# Editing a minibinder against a CopY/TcrY repressor

An exposed β-strand, the end of the helix before it, and a nearby loop leading into another helix form the surface this binder covers. The patch mixes backbone hydrogen-bonding groups with hydrophobic and charged side chains. It belongs to a CopY/TcrY family copper transport repressor from Weissella kandleri.

Target: MEAISNISEAEFAVMNLIWAKPGLTSHAISDLLAPDHNWSASTIKTMLARLVKKGFLVTQALGKQYQYTALVDEDHISIEYTQALFKRLCDRHQGNALQELLKMAPISQKDIAAMQDILQARAQTAPEVVQCHCMPDGNC

Starting binder: QVSYIRIKARREDGDIILEIEYKKPNPIIEAWLEVASPSPYMLEAVARYFRKLGLTDEQAEEAVEKILKGEDELVYELQ

This is the structural model for those sequences.
Amino acid sequence: MEAISNISEAEFAVMNLIWAKPGLTSHAISDLLAPDHNWSASTIKTMLARLVKKGFLVTQALGKQYQYTALVDEDHISIEYTQALFKRLCDRHQGNALQELLKMAPISQKDIAAMQDILQARAQTAPEVVQCHCMPDGNC
Amino acid sequence: QVSYIRIKARREDGDIILEIEYKKPNPIIEAWLEVASPSPYMLEAVARYFRKLGLTDEQAEEAVEKILKGEDELVYELQ
């Protein structure tokens, strides 16, 4: 299992803070998360240790405090996370899931144009029916 | 020399832990990171971090390569 697909929602909340403001201490992260989460200081430190172990963070000592910066960039991790979750869906449902996401996602005019180009290219080779692979014999 | 980067690599249970000491004008800063999965992306992320510290593109690529080849300590002087 790849480390990117293994990030929890709680760990993602921590990463979001660090991407927004590099160099936060564990104390600062705990204070910033306290209003919306019931996480102890020890839980935050455990999450930070796990993120370091996954290669997501650099720990920096300056004086008596540890500061955290992200080793990985937000866009890359967000794309990998989304792709990993999406690929767990049954093949038959991916097209519908994409349609629903397009209805709700904030997308720019440039995004729409790029999506149209992608769709035009895919239309040249798309099957009429997407096969299901949930069963070994393809009978879903 | 006023500024430098020293990279020490420890290897435990298949993980690579980098302990980095670098000196800006003041103070000396110590940092730690792990190369948990040496994927192309993760190796480039480490190289980008080295460049942020002041290594050239060539030095950063060399440092990552040497660490993967088993070097335990690298020292670079900065300009």
């Amino acid at each position: 299992m790849e480390a990117i697909s293994n990030i929890s929602e709680a760990e993602f909340a921590v990463m979001n803070l660090i991407w927004a403001k590099p160099g936060l201490t564990s104390h600062a992260i705990s204070d910033l998360l306290a209003p919306d989460h019931n996480w102890s200081a020890s839980t935050i430190k455990t999450m930070l240790a796990r993120l370091v172990k996954k290669g997501f963070l650099v720990t920096q000592a300056l004086g008596k405090q540890y500061q955290y910066t992200a080793l990985v960039d937000e866009d890359h991790i967000s794309i990998e996370y989304t792709q990993a979750l999406f690929k767990r869906l049954c093949d038959r449902h991916q097209g519908n899931a994409l349609q629903e996401l397009l209805k709700m996602a904030p997308i720019s005019q440039k995004d729409i144009a790029a999506m149209q180009d992608i769709l035009q290219a895919r239309a040249q080779t798309a099957p009429e029916v997407v096969q299901c692979h949930c069963m070994p014999d393809g009978n879903c | 020399q006023v500024s430098y980067i020293r990279i020490k690599a420890r290897r435990e249970d298949g993980d690579i832990i980098l302990e980095i000491e670098y000196k800006k004008p003041n103070p000396i800063i110590e940092a730690w990171l792990e190369v948990a999965s040496p994927s192309p992306y993760m190796l480039e992320a480490v190289a980008r971090y080295f460049r942020k510290l002041g290594l050239t593109d060539e030095q950063a690529e060399e440092a990552v390569e040497k660490i993967l080849k088993g070097e335990d300590e690298l020292v670079y002087e900065l300009q």

The 79-residue binder lays its third strand alongside the target's strand and rests its first helix against the loop. All structures and outcomes here are computed, so each change in binding is a prediction rather than a measurement. Every step edits the baseline, the best binder so far.

## Step 1: p.Ala31Tyr + p.Glu34Ser + p.Met42Lys

Q: What happens when the third strand and first helix change together?

A: The design scores far below the baseline, with no reliable placement on the target. Binder Glu34 had formed a salt bridge with target Lys53, and binder Met42 had rested on target Gly55 and Val72. No single edit can be blamed.

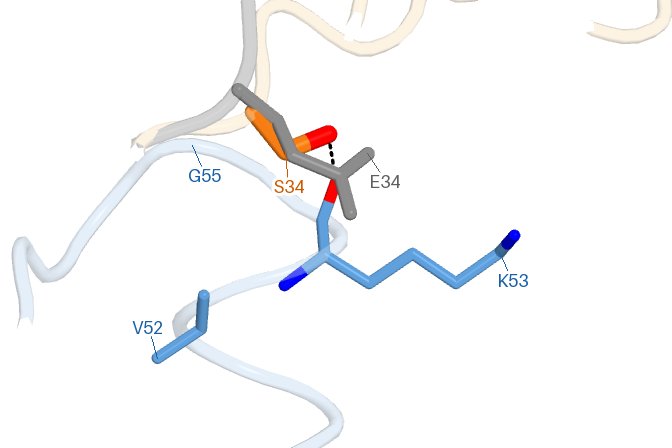
p.Glu34Ser near target Val52, Lys53 and Gly55, with the old side chain gray, the new one orange and target residues blue. Each close-up shows one of several predicted models, with close polar atoms joined by dashes; the discussion ignores those that don't recur across predictions.

## Step 2: p.Trp32His

Q: How does a smaller ring fare on the third strand?

A: It brings a predicted gain and is carried forward. Binder His32 keeps the backbone hydrogen bond to target Thr59 but gives up tryptophan's packing against target Thr59, Ala61 and Tyr66. Meanwhile, binder Glu34 reaches target Val52, and binder Tyr49 hydrogen-bonds to target Gln60. The smaller ring may let the chains settle together differently.

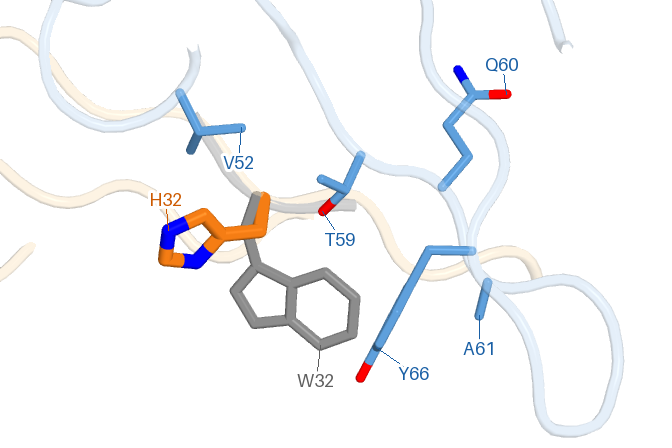
p.Trp32His near target Thr59, Ala61 and Tyr66.

## Step 3: p.Ala31Leu + p.Glu34Lys + p.Tyr41Trp

Q: What about two larger side chains and a charge reversal?

A: The predicted loss is large, and the binding arrangement becomes uncertain. Binder Lys34 might repel target Lys53, while binder Trp41 lacks the tyrosine hydroxyl that probably bonded to target Asp73's backbone. Their effects cannot be separated from the leucine's.

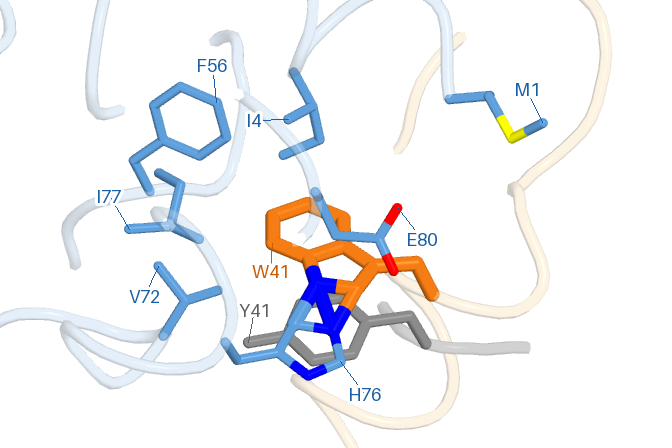
p.Tyr41Trp near target Met1, Val72 and His76.

## Step 4: p.Ala31Tyr

Q: What does this third-strand tyrosine do alone?

A: The modelled interaction gets much weaker. Like alanine, it only grazes the target strand. Binder Arg48 loses its salt bridge to target Asp73, and binder Tyr49 its hydrogen bond to target Gln60, suggesting that the ring shifts this binder's seating.

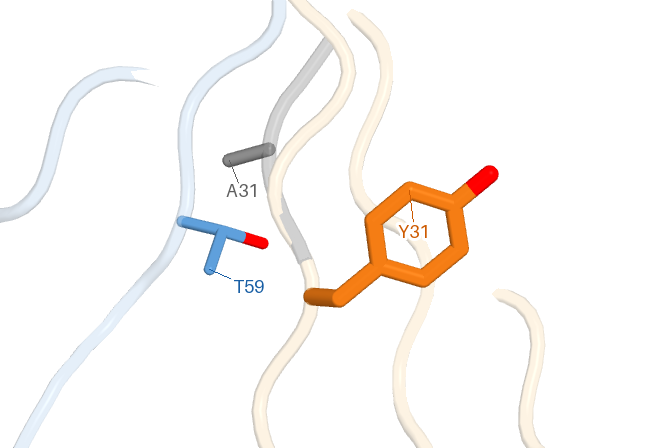
p.Ala31Tyr near target Thr59, with the old binder superimposed on the new pose.

## Step 5: p.Tyr22Trp + p.Ala31Thr + p.Tyr49Ile

Q: What follows from editing two strands and the first helix at once?

A: This is expected to be a far weaker binder, and no dependable complex emerges. Both replaced tyrosines had hydrogen-bonded to target Gln60, and binder Tyr49 also covered target Val58 and Leu71. Those losses could contribute, though none is isolated.

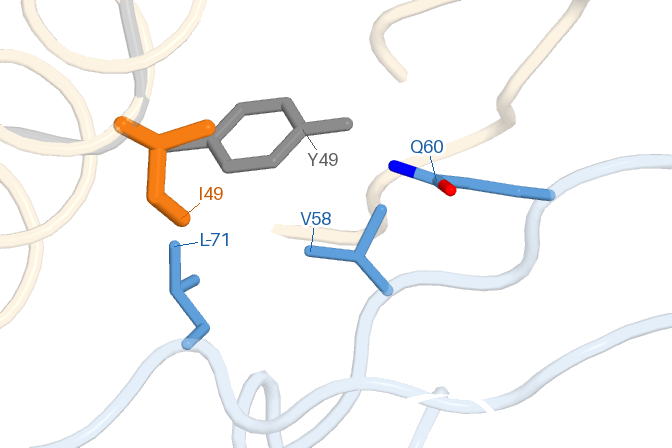
p.Tyr49Ile near target Val58, Gln60 and Leu71, with the variant superimposed on the earlier pose.

## Step 6: p.Glu34Ser

Q: How does serine compare with glutamate on the third strand?

A: It scores far below. Binder Glu34 had lain against target Val52 and Lys53. Serine still touches that lysine and bonds to its backbone, but misses the valine. Glutamate's reach, or its charge, seems to matter more than the new bond.

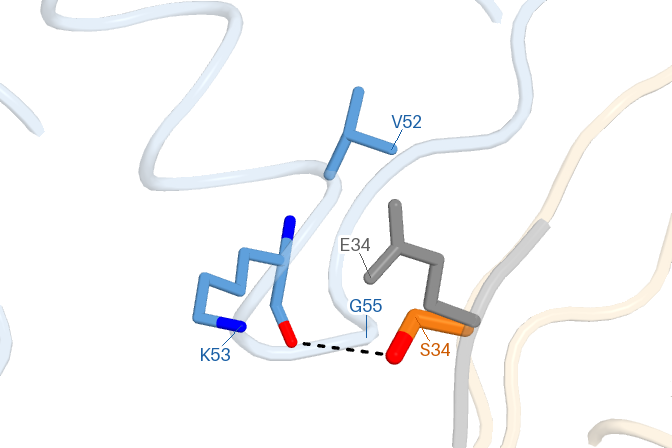
p.Glu34Ser near target Val52, Lys53 and Gly55.

## Step 7: p.Ile29Arg + p.Tyr41Glu + p.Tyr49Ala

Q: What if the strand takes an arginine and two helix tyrosines are replaced?

A: The combination is predicted to be very harmful, leaving the binder's placement unresolved. It removes rings that covered target Val72, His76, Val58 and Leu71, and binder Glu41 might repel target Asp73. Either could play a part.

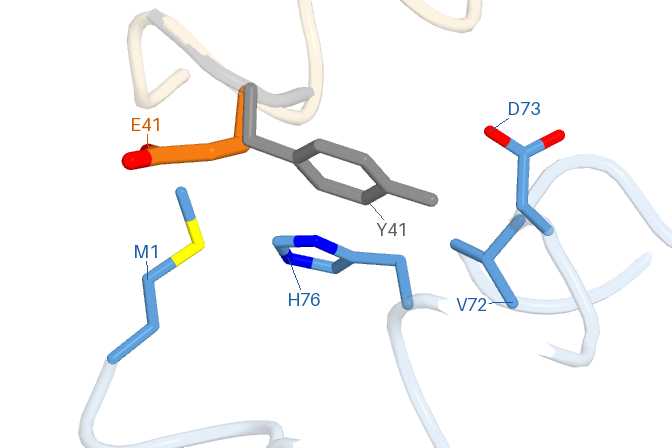
p.Tyr41Glu near target Val72, Asp73 and His76, with the variant superimposed on the earlier pose.

## Step 8: p.Met42Lys

Q: How does this first-helix lysine fare alone?

A: The modelled interaction gets weaker. Binder Lys42 forms a salt bridge with target Glu2 and bonds to target Lys54's backbone, but loses methionine's packing against target Gly55 and Val72. The polar contacts apparently fail to compensate.

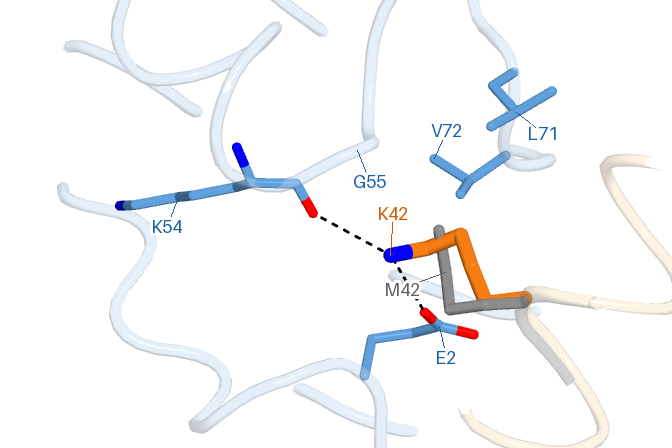
p.Met42Lys near target Glu2, Lys54, Gly55 and Val72.

## Step 9: p.Asp15Leu

Q: What if a second-strand acid turns hydrophobic?

A: A large predicted loss follows. Binder Asp15 paired with target Lys53 in the starting design but has no lasting contact in this baseline, and leucine only brushes that lysine. Binder Leu33 also leaves target Leu71. These contacts do not explain so large a drop.

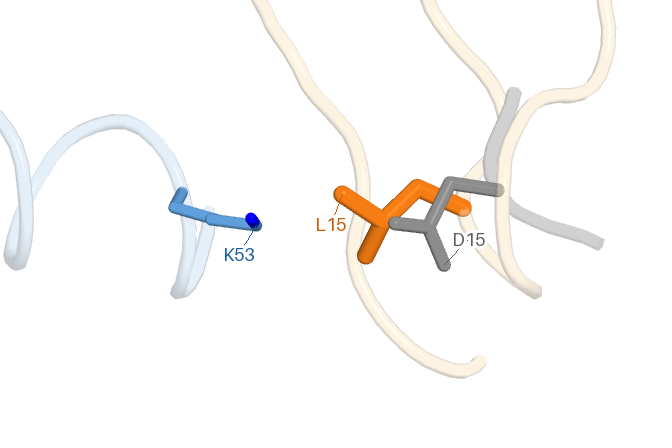
p.Asp15Leu near target Lys53.

## Step 10: p.Glu30Leu + p.Ala36Pro + p.Ala45Gln

Q: What comes of editing the third strand, the following loop and the first helix?

A: The design scores above the baseline, and all three edits are carried forward. Binder Leu30 keeps the backbone bond to target Ala61. Binder Pro36 nestles against target Lys54, perhaps stiffening the loop. Binder Gln45 retains alanine's contact with target Leu71, and its amide can account for new hydrogen bonds to that residue's backbone and to target Asp73. Target Leu71 also gains binder Met42 as a partner while losing binder Leu33 and Tyr49. The credit belongs to the set.

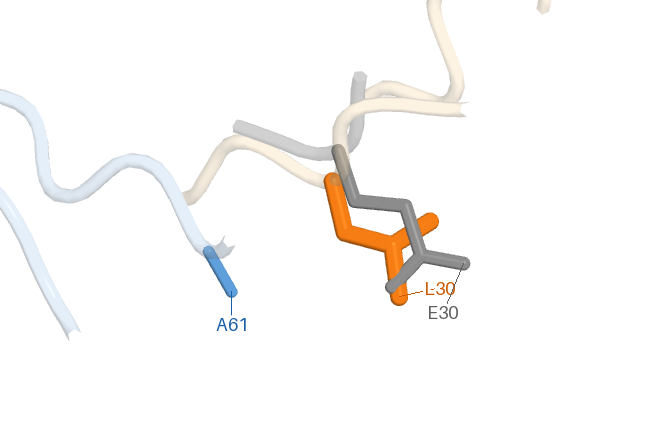
p.Glu30Leu near target Ala61.

## Step 11: p.Tyr49Phe

Q: Does this helix tyrosine's hydroxyl matter?

A: Removing it is predicted to be harmless, and the baseline stays. Binder Phe49 still touches target Val58 but cannot hydrogen-bond to target Gln60. Binder Tyr22 picks up that partner, possibly compensating.

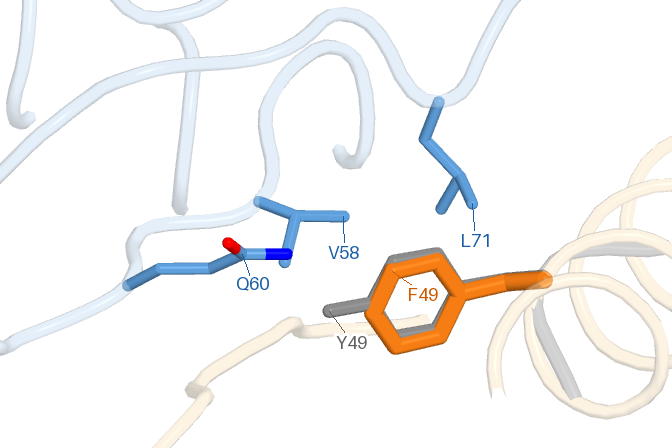
p.Tyr49Phe near target Val58, Gln60 and Leu71.

## Step 12: p.Met42Lys

Q: How does the helix lysine fare on the current baseline?

A: It scores about level and is not kept. Binder Lys42 gives up target Gly55 and Leu71 and bonds to target Lys54's backbone. Unlike in step 8, it stays against target Val72, which may explain the tolerance.

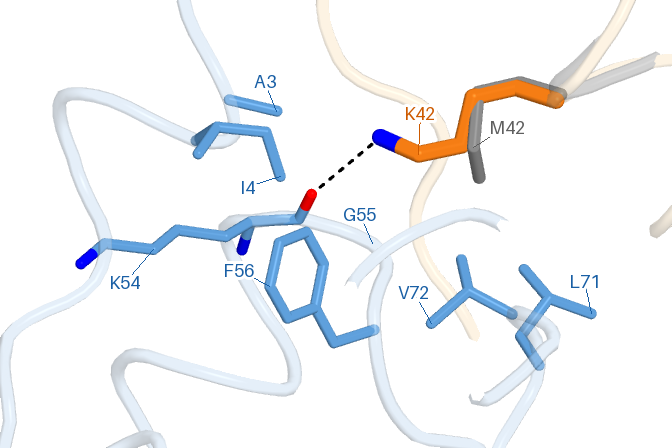
p.Met42Lys near target Lys54, Gly55, Leu71 and Val72.

## Step 13: p.His32Met

Q: What if a flexible, nonpolar chain replaces the strand's histidine?

A: The result is a large predicted loss, with no trustworthy docking. Binder His32 bonded to target Thr59 through its backbone, which methionine could also do, so the contacts leave this unexplained.

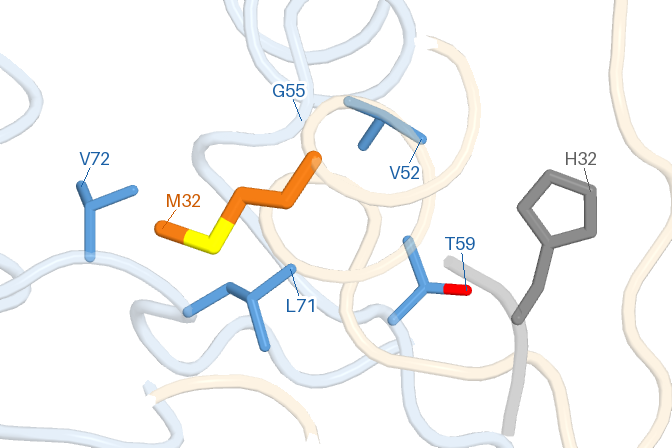
p.His32Met with target residues including Thr59, the variant superimposed on the earlier pose.

## Step 14: p.Ala31Tyr + p.Met42Lys + p.Val46Thr

Q: How does the strand tyrosine combine with a more polar helix?

A: It scores far below the baseline, and the complex is uncertain. Binder Val46 had only skimmed target Leu71. Lysine alone was tolerated, so the cause presumably involves the other edits or their combination.

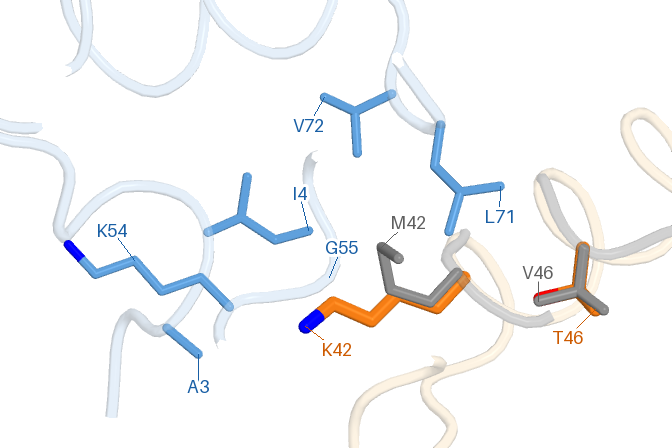
p.Met42Lys + p.Val46Thr near target Gly55, Leu71 and Val72, with the variant superimposed on the earlier pose.

## Step 15: p.Ala31Tyr

Q: What does the tyrosine do alone on this baseline?

A: Predicted binding is about unchanged, and alanine stays. Binder Tyr31 now presses against target Val58 and Gln60, while binder Tyr49 trades its bond to target Gln60 for contact with target Leu71. Set beside step 4, this suggests that room for the ring depends on the surrounding sequence.

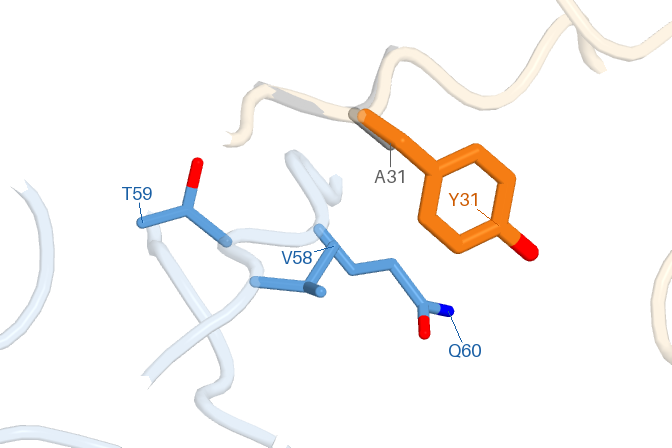
p.Ala31Tyr near target Val58, Thr59 and Gln60.

## Step 16: p.Asp72Thr

Q: What does removing a charge from a binder loop do?

A: The edit is predicted to be neutral and is not kept. Neither side chain engages the target steadily, although binder Tyr22 gains a hydrogen bond to target Gln60.

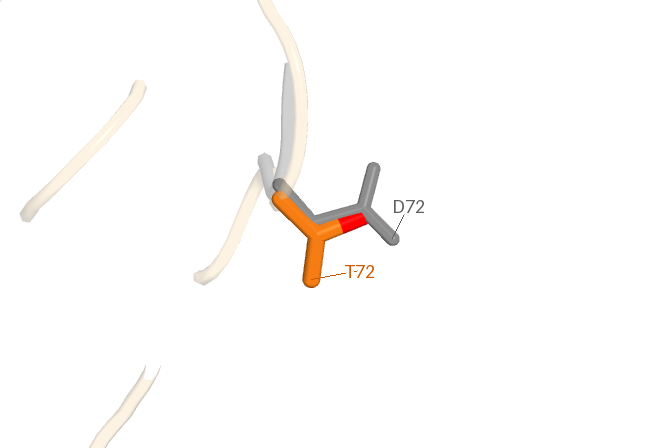
p.Asp72Thr, with no target residue close enough to draw.

## The result: p.Glu30Leu + p.Trp32His + p.Ala36Pro + p.Ala45Gln

The best design comes from step 10. It is expected to be a far stronger binder than the start, with a confidently modelled interface.

Final binder: QVSYIRIKARREDGDIILEIEYKKPNPIILAHLEVPSPSPYMLEQVARYFRKLGLTDEQAEEAVEKILKGEDELVYELQ

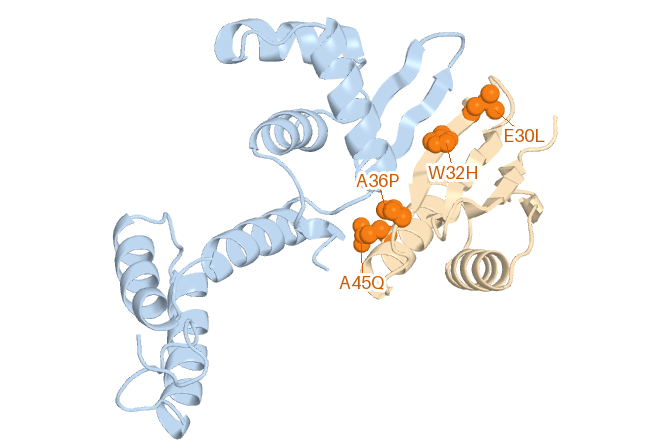
The final complex, with the target pale blue, the binder pale orange and side chains that differ from the start as orange spheres.

## What this target wants

The predictions favor a binder strand whose backbone at positions 30 and 32 pairs with target Ala61 and Thr59. Histidine is preferred at binder position 32 over tryptophan or methionine, and glutamate at 34 over serine, beside target Val52 and Lys53. Binder Leu30, Pro36 and Gln45 are favored as a group.

On the binder's helix, the favored design covers target Val58, Leu71 and Val72 with aromatic rings at 41 and 49 and methionine at 42. It meets target Asp73 with glutamine at 45 and arginine at 48. The hydroxyl at 49 appears optional.

The predictions argue against leucine at binder position 15, and every combination replacing Tyr41 or removing the ring at 49 scores poorly. Tyrosine at 31 and lysine at 42 are neutral at best, and need checking again whenever the rest of the binder changes.